The target is TsaE, the tRNA threonylcarbamoyladenosine biosynthesis protein, from an Elusimicrobiota bacterium.

Target sequence: MNTFKTSSPDETIDVAKDFAKKLCAGDFILLNGDIGCGKTTFLRGILEYLGSKKRVISSSFVLMRIYETKSFNIVHLDLYRTSGEFNYLELLEYADDRTVVAIEWPYDVSKYIRFKPYVIDIKLLKNDERRIVIKKYG

Starting nanobody, numbered sequentially along the chain: EVQLVESGGGLVQAGGSLRLFCAASGFSVSSYDMAWLRQAPGKRREWVALIADDGILFYADSVKDRFTISRDNAKNTVSLQMNSLKPEDTAIYFCARVRGPRPDLWGQGTQVTVSS

Co-folded model of the target and the binder:
């Protein structure tokens, strides 16, 4: 089962922690959902499971954060401000054999991903519930 | 035995053109994403161009409209046409086979030097 319903941030974090157990270096995660749906909470769950230490780096184009963990680095890209003008080859620049890349607001990048990313769709429901769908597409 | 062999590098004046060639053996270039990357002295290797197995093309912003990647399935080669060359294009150029988001096979590289 790859569909979950959550009723609190703690439940969303728990789903994310279980998901994080499956991650390997080189994986890509596409985080979809409207503002406020729980994408940041989900990412926090991944980082809590992995035991992350945040490192800030300067970037000239997108909001990027690097988190060091015991297993691999996580590069978090938030492409909201790019309005879909992010170059696919720039995405590949961050893809090394020690890194997982998590992308919020992937826009047209999702159309050009030519490998099997995890796709996480988070939708806000009634009564502060969320539906979380986790799939790995080819 | 799988391998990639680059050729066509050399010295050229700014504004000039070169065509790089990449000969593949042991696999079909049509079955993989294929790419050119480059490495200037003291810099990290960077992506230049990629041709996907279904023919979609991608270019780094720095070379867009000046460079053209192409594939000849009959000759089992990948080419990079480089026009309007700049001194900043000086680098060793590598042909690569791409699996997923990363190269899994590299050539030896060919030097391109652009003089002002």
């Amino acid at each position: 089962m790859n569909t979950f319903k959550t009723s609190s941030p703690d439940e969303t974090i728990d789903v994310a922690k279980d998901f994080a157990k499956k991650l390997c270096a080189g994986d890509f995660i596409l985080l979809n959902g409207d503002i406020g749906c729980g994408k940041t909470t989900f990412l926090r769950g991944i980082l809590e499971y992995l035991g992350s230490k945040k490192r800030v780096i300067s970037s000239s184009f997108v909001l990027m954060r690097i988190y060091e963990t015991k297993s691999f680095n996580i590069v978090h890209l938030d492409l909201y401000r790019t309005s879909g003008e992010f170059n696919y080859l720039e995405l590949l620049e961050y893809a090394d054999d020690r890194t997982v890349v998590a992308i919020e607001w992937p826009y047209d990048v999702s159309k050009y991903i030519r490998f099997k990313p995890y796709v996480i769709d988070i939708k806000l429901l009634k009564n502060d519930e969320r539906r979380i769908v986790i799939k790995k597409y080819g | 035995e799988v391998q990639l062999v680059e050729s066509g590098g050399g010295l050229v004046q700014a504004g000039g053109s070169l065509r790089l060639f990449c000969a593949a053996s042991g696999f079909s270039v049509s079955s993989y994403d294929m790419a050119w990357l480059r490495q200037a002295p003291g810099k990290r290797r960077e992506w230049v161009a990629l041709i996907a197995d279904d023919g979609i093309l991608f270019y780094a912003d720095s070379v867009k409209d000046r460079f053209t990647i192409s594939r000849d399935n009959a000759k089992n080669t990948v080419s990079l046409q480089m026009n309007s060359l700049k001194p900043e294009d000086t680098a060793i150029y590598f042909c690569a086979r791409v699996r997923g988001p990363r190269p899994d096979l590299w050539g030896q590289g060919t030097q391109v030097t652009v003089s002002s």

Every structure and every binding outcome described here was computed, and none was measured.

The first variant carried Ala52→Met in CDR2 of the binder. Ala52 had packed its small side chain on the target's Arg114. The predicted binding call for Ala52→Met against the target was a gain, so methionine was carried forward into the parent sequence, the best design so far. Met52 still packed on Arg114, and the binder's Leu50 picked up contact with the target's Tyr88, while the salt bridge from the binder's Asp33 to Arg114 was lost. The longer, nonpolar side chain probably offered more surface for packing, which may have outweighed that loss.

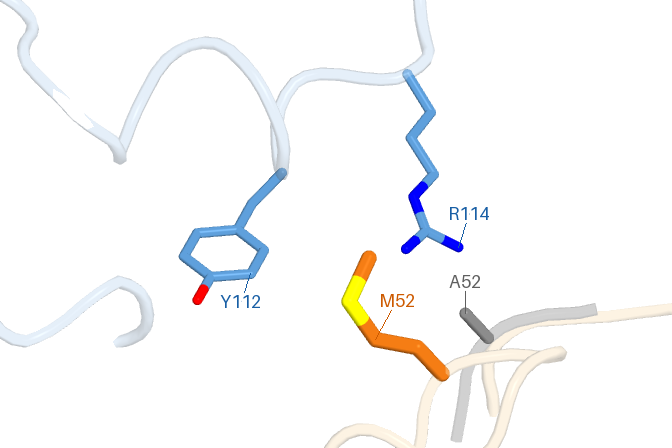
Close-up of Ala52→Met beside the target's Tyr112 and Arg114, with the old side chain gray, the new one orange and the target's residues blue. In every panel, a dashed line is a polar contact in that particular model; the text follows the consensus of the predictions, so the two can differ.

Leu50→Asp was tried next, also in CDR2. In the parent sequence, Leu50 packed on the target's Tyr88 and Leu89, a largely nonpolar patch. Think of Leu50→Asp as a severe downgrade to predicted binding; the parent sequence was kept. The model could not place this variant reliably on the target, so there were no new contacts to compare. The likely reason is that a charged carboxylate was a poor substitute for a greasy side chain against tyrosine and leucine.

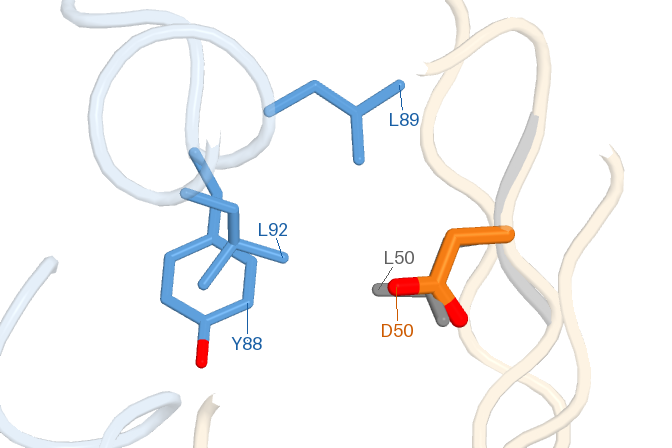
Close-up of Leu50→Asp, laid onto the earlier design's pose, with the target's Tyr88, Leu89 and Leu92.

The following variant held Phe58→Arg, again in CDR2. Phe58 had packed on the target's Tyr88, Leu89 and Tyr112. The predicted affinity conferred by Phe58→Arg trailed that of the parent sequence by a wide margin, and phenylalanine stayed. Here too the model gave no dependable placement, so the arginine's own contacts are unknown. Exchanging an aromatic ring for a long, positively charged chain probably cost the nonpolar packing on which this position relied.

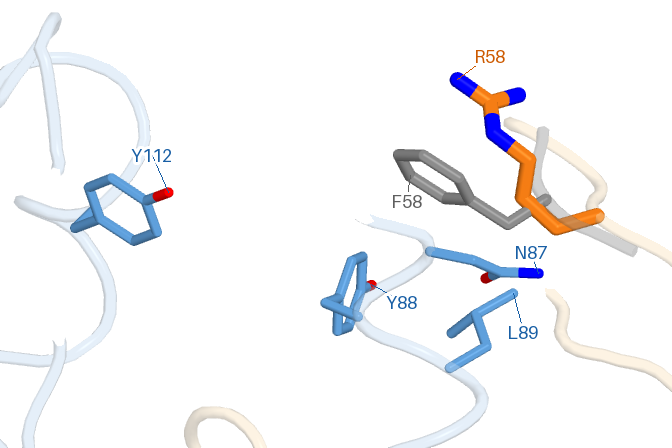
Close-up of Phe58→Arg with the target's Asn87, Tyr88, Leu89 and Tyr112.

Arg102→Tyr moved the work to CDR3. Arg102 had packed on the target's Ala95, Asp96 and Asp97. This CDR3 replacement in the binder was predicted to leave binding to the target about as it was, and it was not carried forward. Tyr102 reached more of the target, adding packing on Gly26 and Val101, and its side chain hydrogen-bonded to the backbone of Asp27 and Val101. The pose shifted, however: the binder's Leu50 and Phe58 came away from Tyr88, and Ile56 from Tyr112. Those losses may have offset the tyrosine's new contacts.

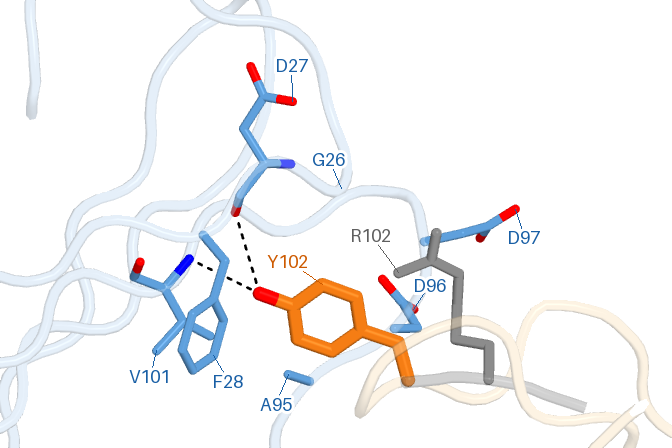
Close-up of Arg102→Tyr with the target's Gly26, Asp27, Phe28, Ala95, Asp96, Asp97 and Val101.

The same position then received Arg102→Gly, which removed the side chain that had packed on the target's Ala95, Asp96 and Asp97. The binding call for Arg102→Gly against the target was a predicted gain, and glycine joined Met52 in the parent sequence. Gly102 itself made only slight contact with Leu92, Ala95, Asp96 and Asp97, so its own contacts do not explain the result. Elsewhere, the pose shifted to bring the binder's Leu37 and Val98 onto Leu92 and Pro101 onto Gly26. That added packing may account for the gain, even though contacts with Tyr88 and Tyr112 were given up.

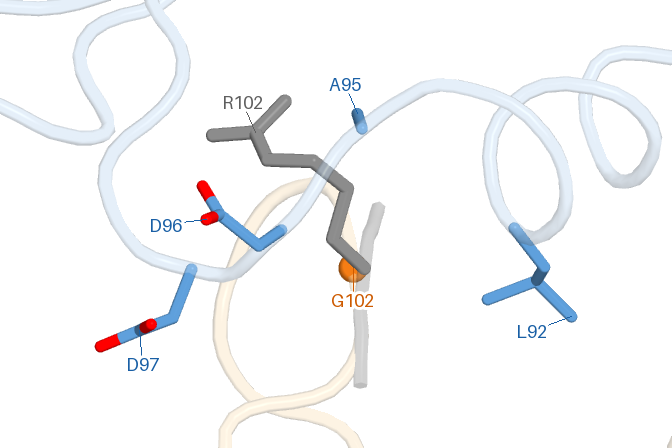
Close-up of Arg102→Gly, with the old binder laid onto the new pose, and the target's Leu92, Ala95, Asp96 and Asp97.

Next to that glycine, Pro101→Phe was introduced. Pro101 packed on the target's Gly26, Phe28, Asp97, Thr99 and Val101. Think of Pro101→Phe as a downgrade to predicted binding; proline was retained. Phe101 was well buried against Phe28, Leu91, Leu92, Ala95, Asp96 and Val101, so the position was not short of contacts. But the binder's Phe58 lost its packing on Tyr112, and Asp54 lost its salt bridge with Arg114. The bulky ring may have been accommodated at the expense of that neighboring packing.

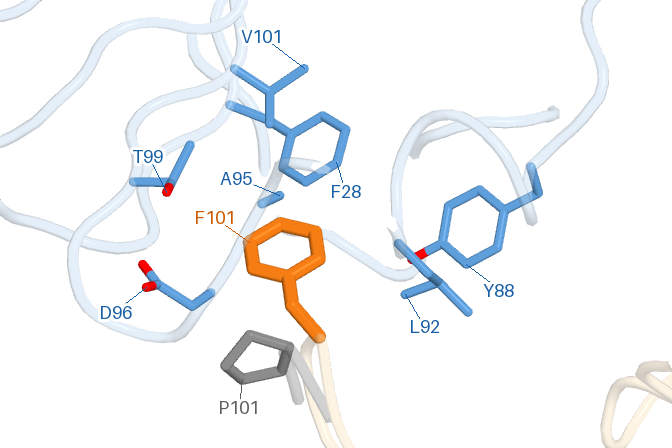
Close-up of Pro101→Phe, with the old binder laid onto the new pose, and the target's Phe28, Tyr88, Leu92, Ala95, Asp96, Thr99 and Val101.

Asp33→Glu, in CDR1, kept the negative charge but lengthened the side chain. In the parent sequence, Asp33 formed a salt bridge with the target's Arg114. The predicted affinity conferred by Asp33→Glu fell far below that of the parent sequence, and aspartate stayed. Glu33 only packed on Arg114, without the salt bridge. The pose also shifted, and Leu37 and Val98 of the binder left Leu92. Since charge was unchanged, the extra length was probably the difficulty.

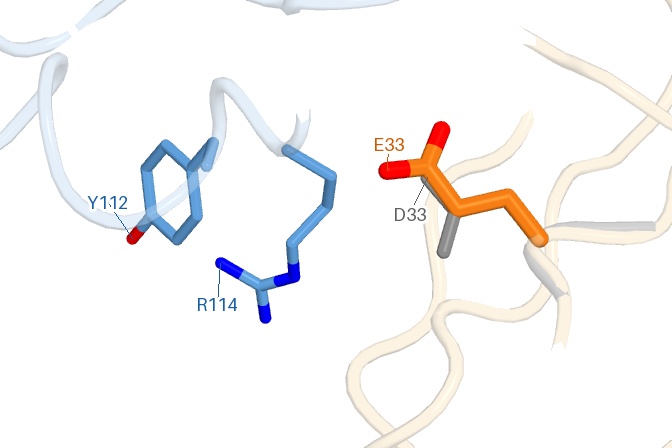
Close-up of Asp33→Glu, with the old binder laid onto the new pose, and the target's Tyr112 and Arg114.

In CDR3, Arg99→Leu replaced a positive side chain that only grazed the target's Asp97. This replacement in the binder was predicted to weaken binding to the target greatly, and arginine was kept. Leu99 had no steady contact with the target. Leu50 and Phe58 regained packing on Tyr88, but Leu37 and Val98 lost theirs on Leu92. The direct contacts at position 99 were too slight to explain so large a loss; the shift in pose may be part of it.

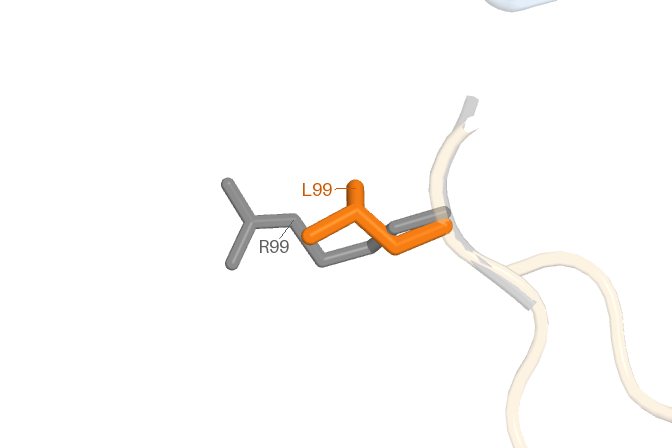
Close-up of Arg99→Leu, with the old binder laid onto the new pose; no target residue is close enough to be drawn.

Pro101→Thr returned to the site where proline packed on the target's Gly26, Phe28, Asp97, Thr99 and Val101. The binding call for Pro101→Thr against the target was a large predicted loss, so the parent sequence was unchanged. Thr101 packed on a smaller set: Phe28, Leu92 and Ala95. The pose shifted, Leu37 and Val98 came off Leu92, and the backbone hydrogen bond between the binder's Pro103 and the target's Asp97 disappeared. A small, partly polar side chain probably filled this nonpolar site less well.

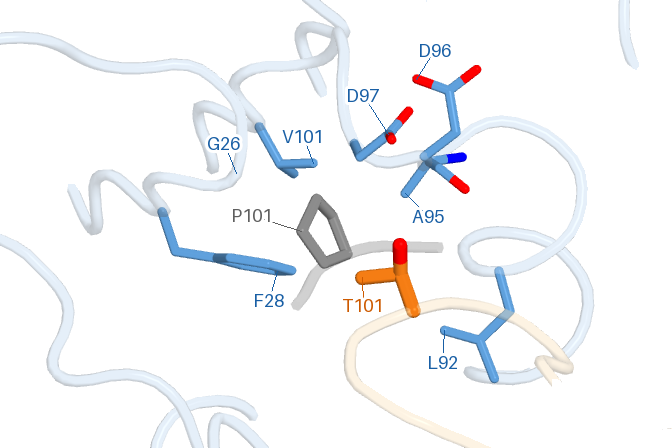
Close-up of Pro101→Thr with the target's Gly26, Phe28, Leu92, Ala95, Asp96, Asp97 and Val101.

Three replacements came together in Met52→Thr/Pro101→Arg/Gly102→Arg. Met52 packed on the target's Arg114, Pro101 on the patch just described, and Gly102 made only light contact. Think of Met52→Thr/Pro101→Arg/Gly102→Arg as a downgrade to predicted binding; none of the three was carried forward. Thr52 still packed on Arg114. Arg101 hydrogen-bonded through its side chain to the backbone of Gly26, Asp96 and Thr99, and Arg102 packed on Asp96 and Asp97. Meanwhile Leu37 left Leu92 and Phe58 left Tyr112. The new polar contacts apparently did not repay the lost packing, though the fault cannot be assigned to any one replacement.

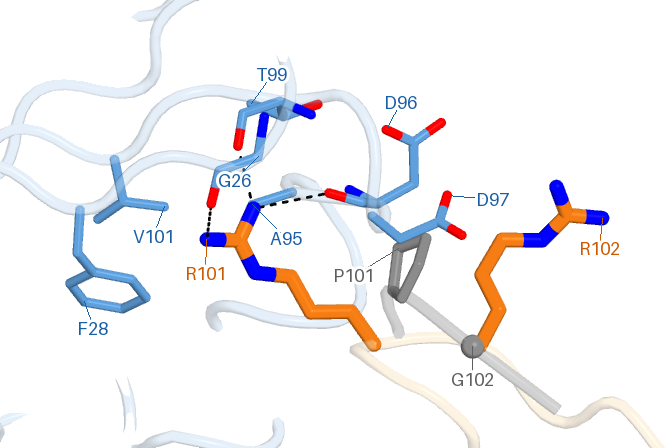
Close-up of Pro101→Arg/Gly102→Arg, with the old binder laid onto the new pose, and the target's Gly26, Phe28, Ala95, Asp96, Asp97, Thr99 and Val101.

Phe58→Ala tested the CDR2 aromatic by truncation. In the parent sequence, Phe58 packed on the target's Leu89 and Tyr112. The predicted affinity conferred by Phe58→Ala trailed that of the parent sequence, and phenylalanine was retained. Ala58 still touched Leu89 but no longer reached Tyr112, and Asp54 lost its salt bridge with Arg114. The simplest inference is that the missing aromatic bulk cost packing here.

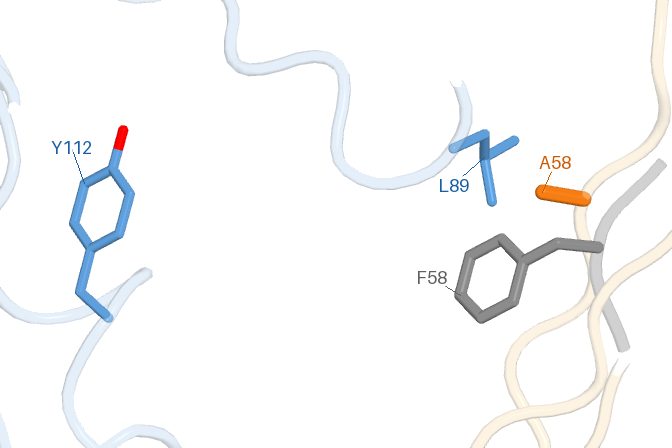
Close-up of Phe58→Ala with the target's Leu89 and Tyr112.

Asp53→Tyr, nearby in CDR2, exchanged an acid that formed a salt bridge with the target's Arg114 for an uncharged aromatic. This replacement in the binder was predicted to leave binding to the target roughly as it was, and aspartate stayed in the parent sequence. Tyr53 made only marginal contact with Arg114. The lost salt bridge was perhaps tolerated because Asp33 and Asp54 also supplied negative charge near that arginine.

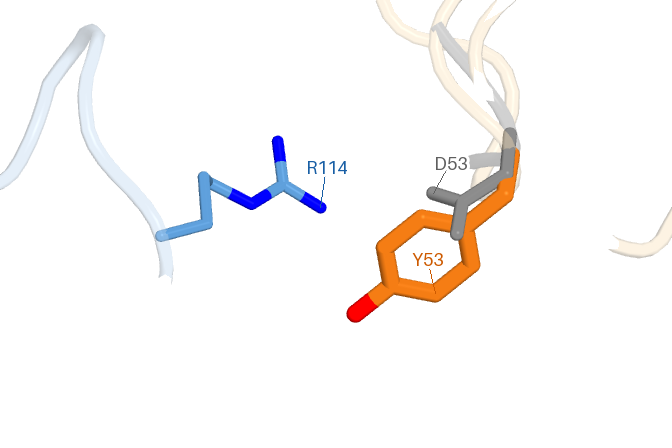
Close-up of Asp53→Tyr with the target's Arg114.

Val98→Phe enlarged a CDR3 side chain that packed on the target's Leu92. The binding call for Val98→Phe against the target was a large predicted loss, and valine remained. The model offered no trustworthy pose, so the new residue's contacts cannot be described. Both side chains are nonpolar, which makes the phenylalanine's greater size the likelier problem.

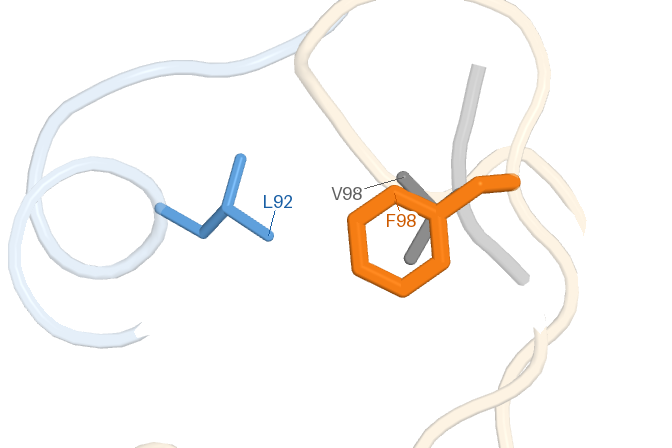
Close-up of Val98→Phe with the target's Leu92.

Pro101→Lys put a long, charged chain where proline packed on the target's Gly26, Phe28, Asp97, Thr99 and Val101. Think of Pro101→Lys as a downgrade to predicted binding; the parent sequence stood. Lys101 packed on Gly26, Phe28, Ala95 and Phe115, and its side chain hydrogen-bonded to the backbone of Gly26. The shifted pose lost the packing of Leu37 and Val98 on Leu92, along with the backbone hydrogen bond from Pro103 to Asp97. One hydrogen bond from a charged chain probably did not compensate for the nonpolar packing given up.

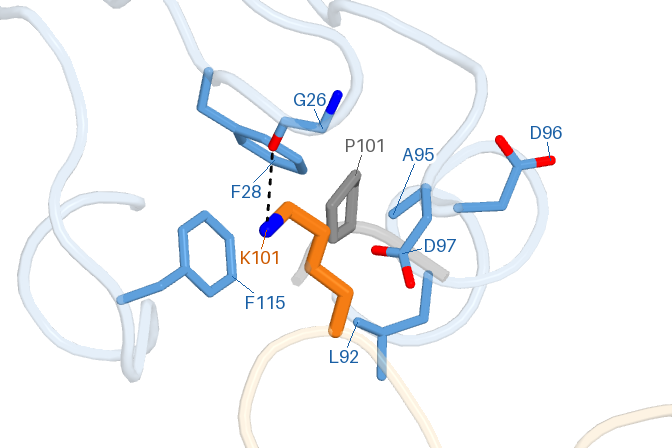
Close-up of Pro101→Lys with the target's Gly26, Phe28, Leu92, Ala95, Asp96, Asp97 and Phe115.

Asp54→Arg/Gly102→Lys/Asp104→Pro changed one CDR2 and two CDR3 residues. Asp54 formed a salt bridge with the target's Arg114, Gly102 made light contact around Ala95, and Asp104 packed on Asp97 despite their like charges. The predicted affinity conferred by Asp54→Arg/Gly102→Lys/Asp104→Pro was far below that of the parent sequence, and all three were dropped. No reliable pose emerged. Placing arginine opposite Arg114 may have introduced repulsion, but the three effects cannot be separated.

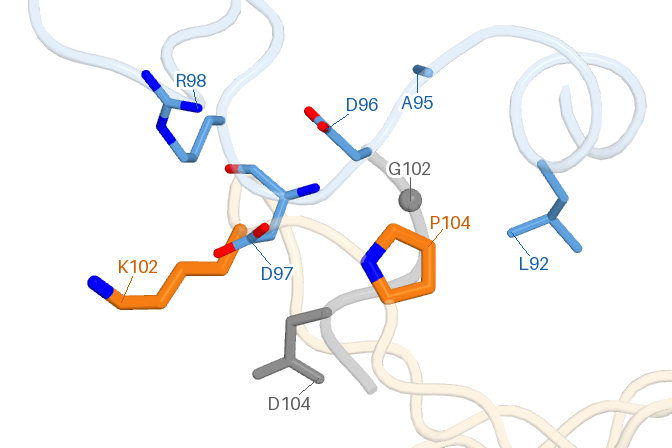
Close-up of Gly102→Lys/Asp104→Pro, laid onto the earlier design's pose, with the target's Leu92, Ala95, Asp96, Asp97 and Arg98.

Asp53→Tyr/Pro101→Leu/Gly102→Leu combined a replacement already seen alone with two new ones. Asp53 formed a salt bridge with the target's Arg114, Pro101 packed around Phe28 and Val101, and Gly102 made little contact. This combination in the binder was predicted to strengthen binding to the target, and all three replacements entered the parent sequence. Tyr53 packed on Arg114, Leu101 on Tyr88, Leu89, Leu91 and Tyr112, and Leu102 on Gly26, Phe28, Ala95 and Asp96. Met52 moved from Arg114 to Tyr112, and Asp54 lost its salt bridge. Because Asp53→Tyr alone had changed little, the gain probably owed much to the leucines' nonpolar packing, although their separate shares are unknown.

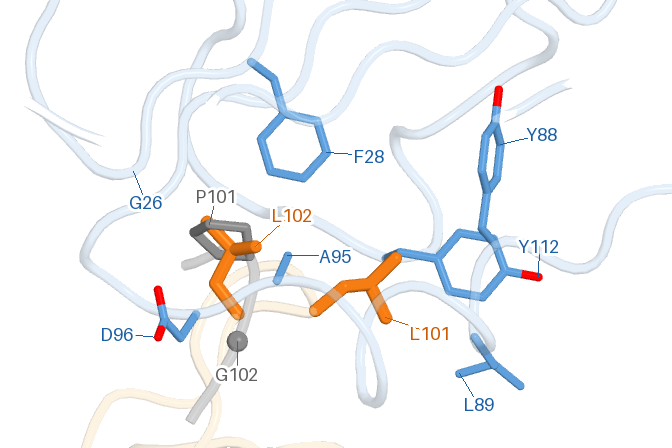
Close-up of Pro101→Leu/Gly102→Leu with the target's Gly26, Phe28, Tyr88, Leu89, Ala95, Asp96 and Tyr112.

Leu50→Phe/Tyr53→Lys/Leu102→Gln was built on that sequence. Leu50 now only brushed the target's Leu89, Tyr53 packed on Arg114, and Leu102 packed on Gly26, Phe28, Ala95 and Asp96. The binding call for Leu50→Phe/Tyr53→Lys/Leu102→Gln against the target was a large predicted loss, and none was kept. Phe50 gained packing on Tyr88, Leu89 and Leu92, but Lys53 sat close to the like-charged Arg114 and Gln102 packed only on Asp97. Leu37 and Val98 again lost Leu92. Like charge at 53 and lost nonpolar packing at 102 are plausible causes, not separable ones.

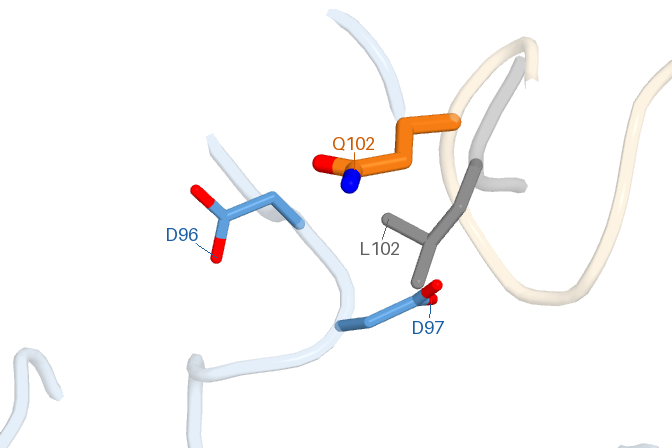
Close-up of Leu102→Gln, with the old binder laid onto the new pose, and the target's Asp96 and Asp97.

The overall best design was therefore the one carrying Ala52→Met, Asp53→Tyr, Pro101→Leu and Arg102→Leu relative to the start. It was predicted to bind far better than the starting nanobody, with a confidently modelled interface.

Best design: EVQLVESGGGLVQAGGSLRLFCAASGFSVSSYDMAWLRQAPGKRREWVALIMYDGILFYADSVKDRFTISRDNAKNTVSLQMNSLKPEDTAIYFCARVRGLLPDLWGQGTQVTVSS

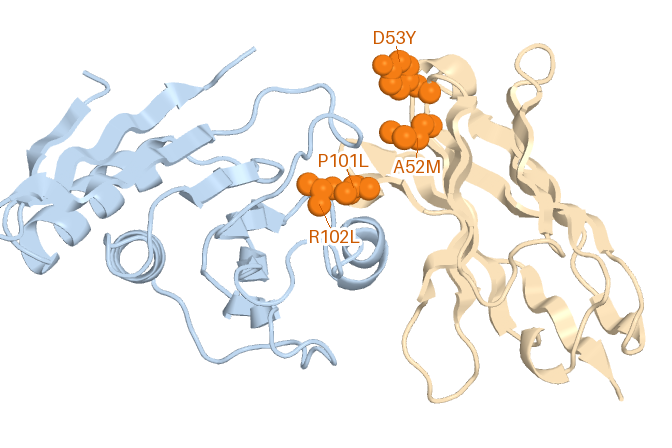
The whole final complex, with the target pale blue, the binder pale orange, and the side chains that differ from the start shown as orange spheres.

What the predictions favored on this target was a binder that covers its nonpolar surface, with charge used sparingly. In the best design, CDR3 carried much of the interface. Leu101 covered the target's Tyr88, Leu89, Leu91 and Tyr112, while Leu102 covered Gly26, Phe28 and Ala95. At 101, proline or leucine was favored; threonine and lysine each lost alone, arginine lost in company, and phenylalanine showed that nonpolar bulk by itself was not enough. At 102, glycine improved on arginine and tyrosine did not, while leucine succeeded only as part of a combination.

Around the target's Leu92, the predictions favored keeping Leu37 and the compact Val98, since phenylalanine at 98 fared badly. In CDR2, position 58 called for an aromatic side chain against Leu89 and Tyr112: both alanine and arginine lost. Leucine remained the safest choice at 50, where aspartate failed badly and phenylalanine was tested only in a losing combination. Methionine at 52 was a gain.

Near the target's Arg114, aspartate was preferred to glutamate at 33, and position 53 accepted either aspartate or tyrosine. Positive charge there is best avoided, though lysine at 53 and arginine at 54 were never tested alone. Salt bridges to Arg114 were not indispensable, as the best design has none. Arg99 is also worth keeping, although its contacts do not fully explain why.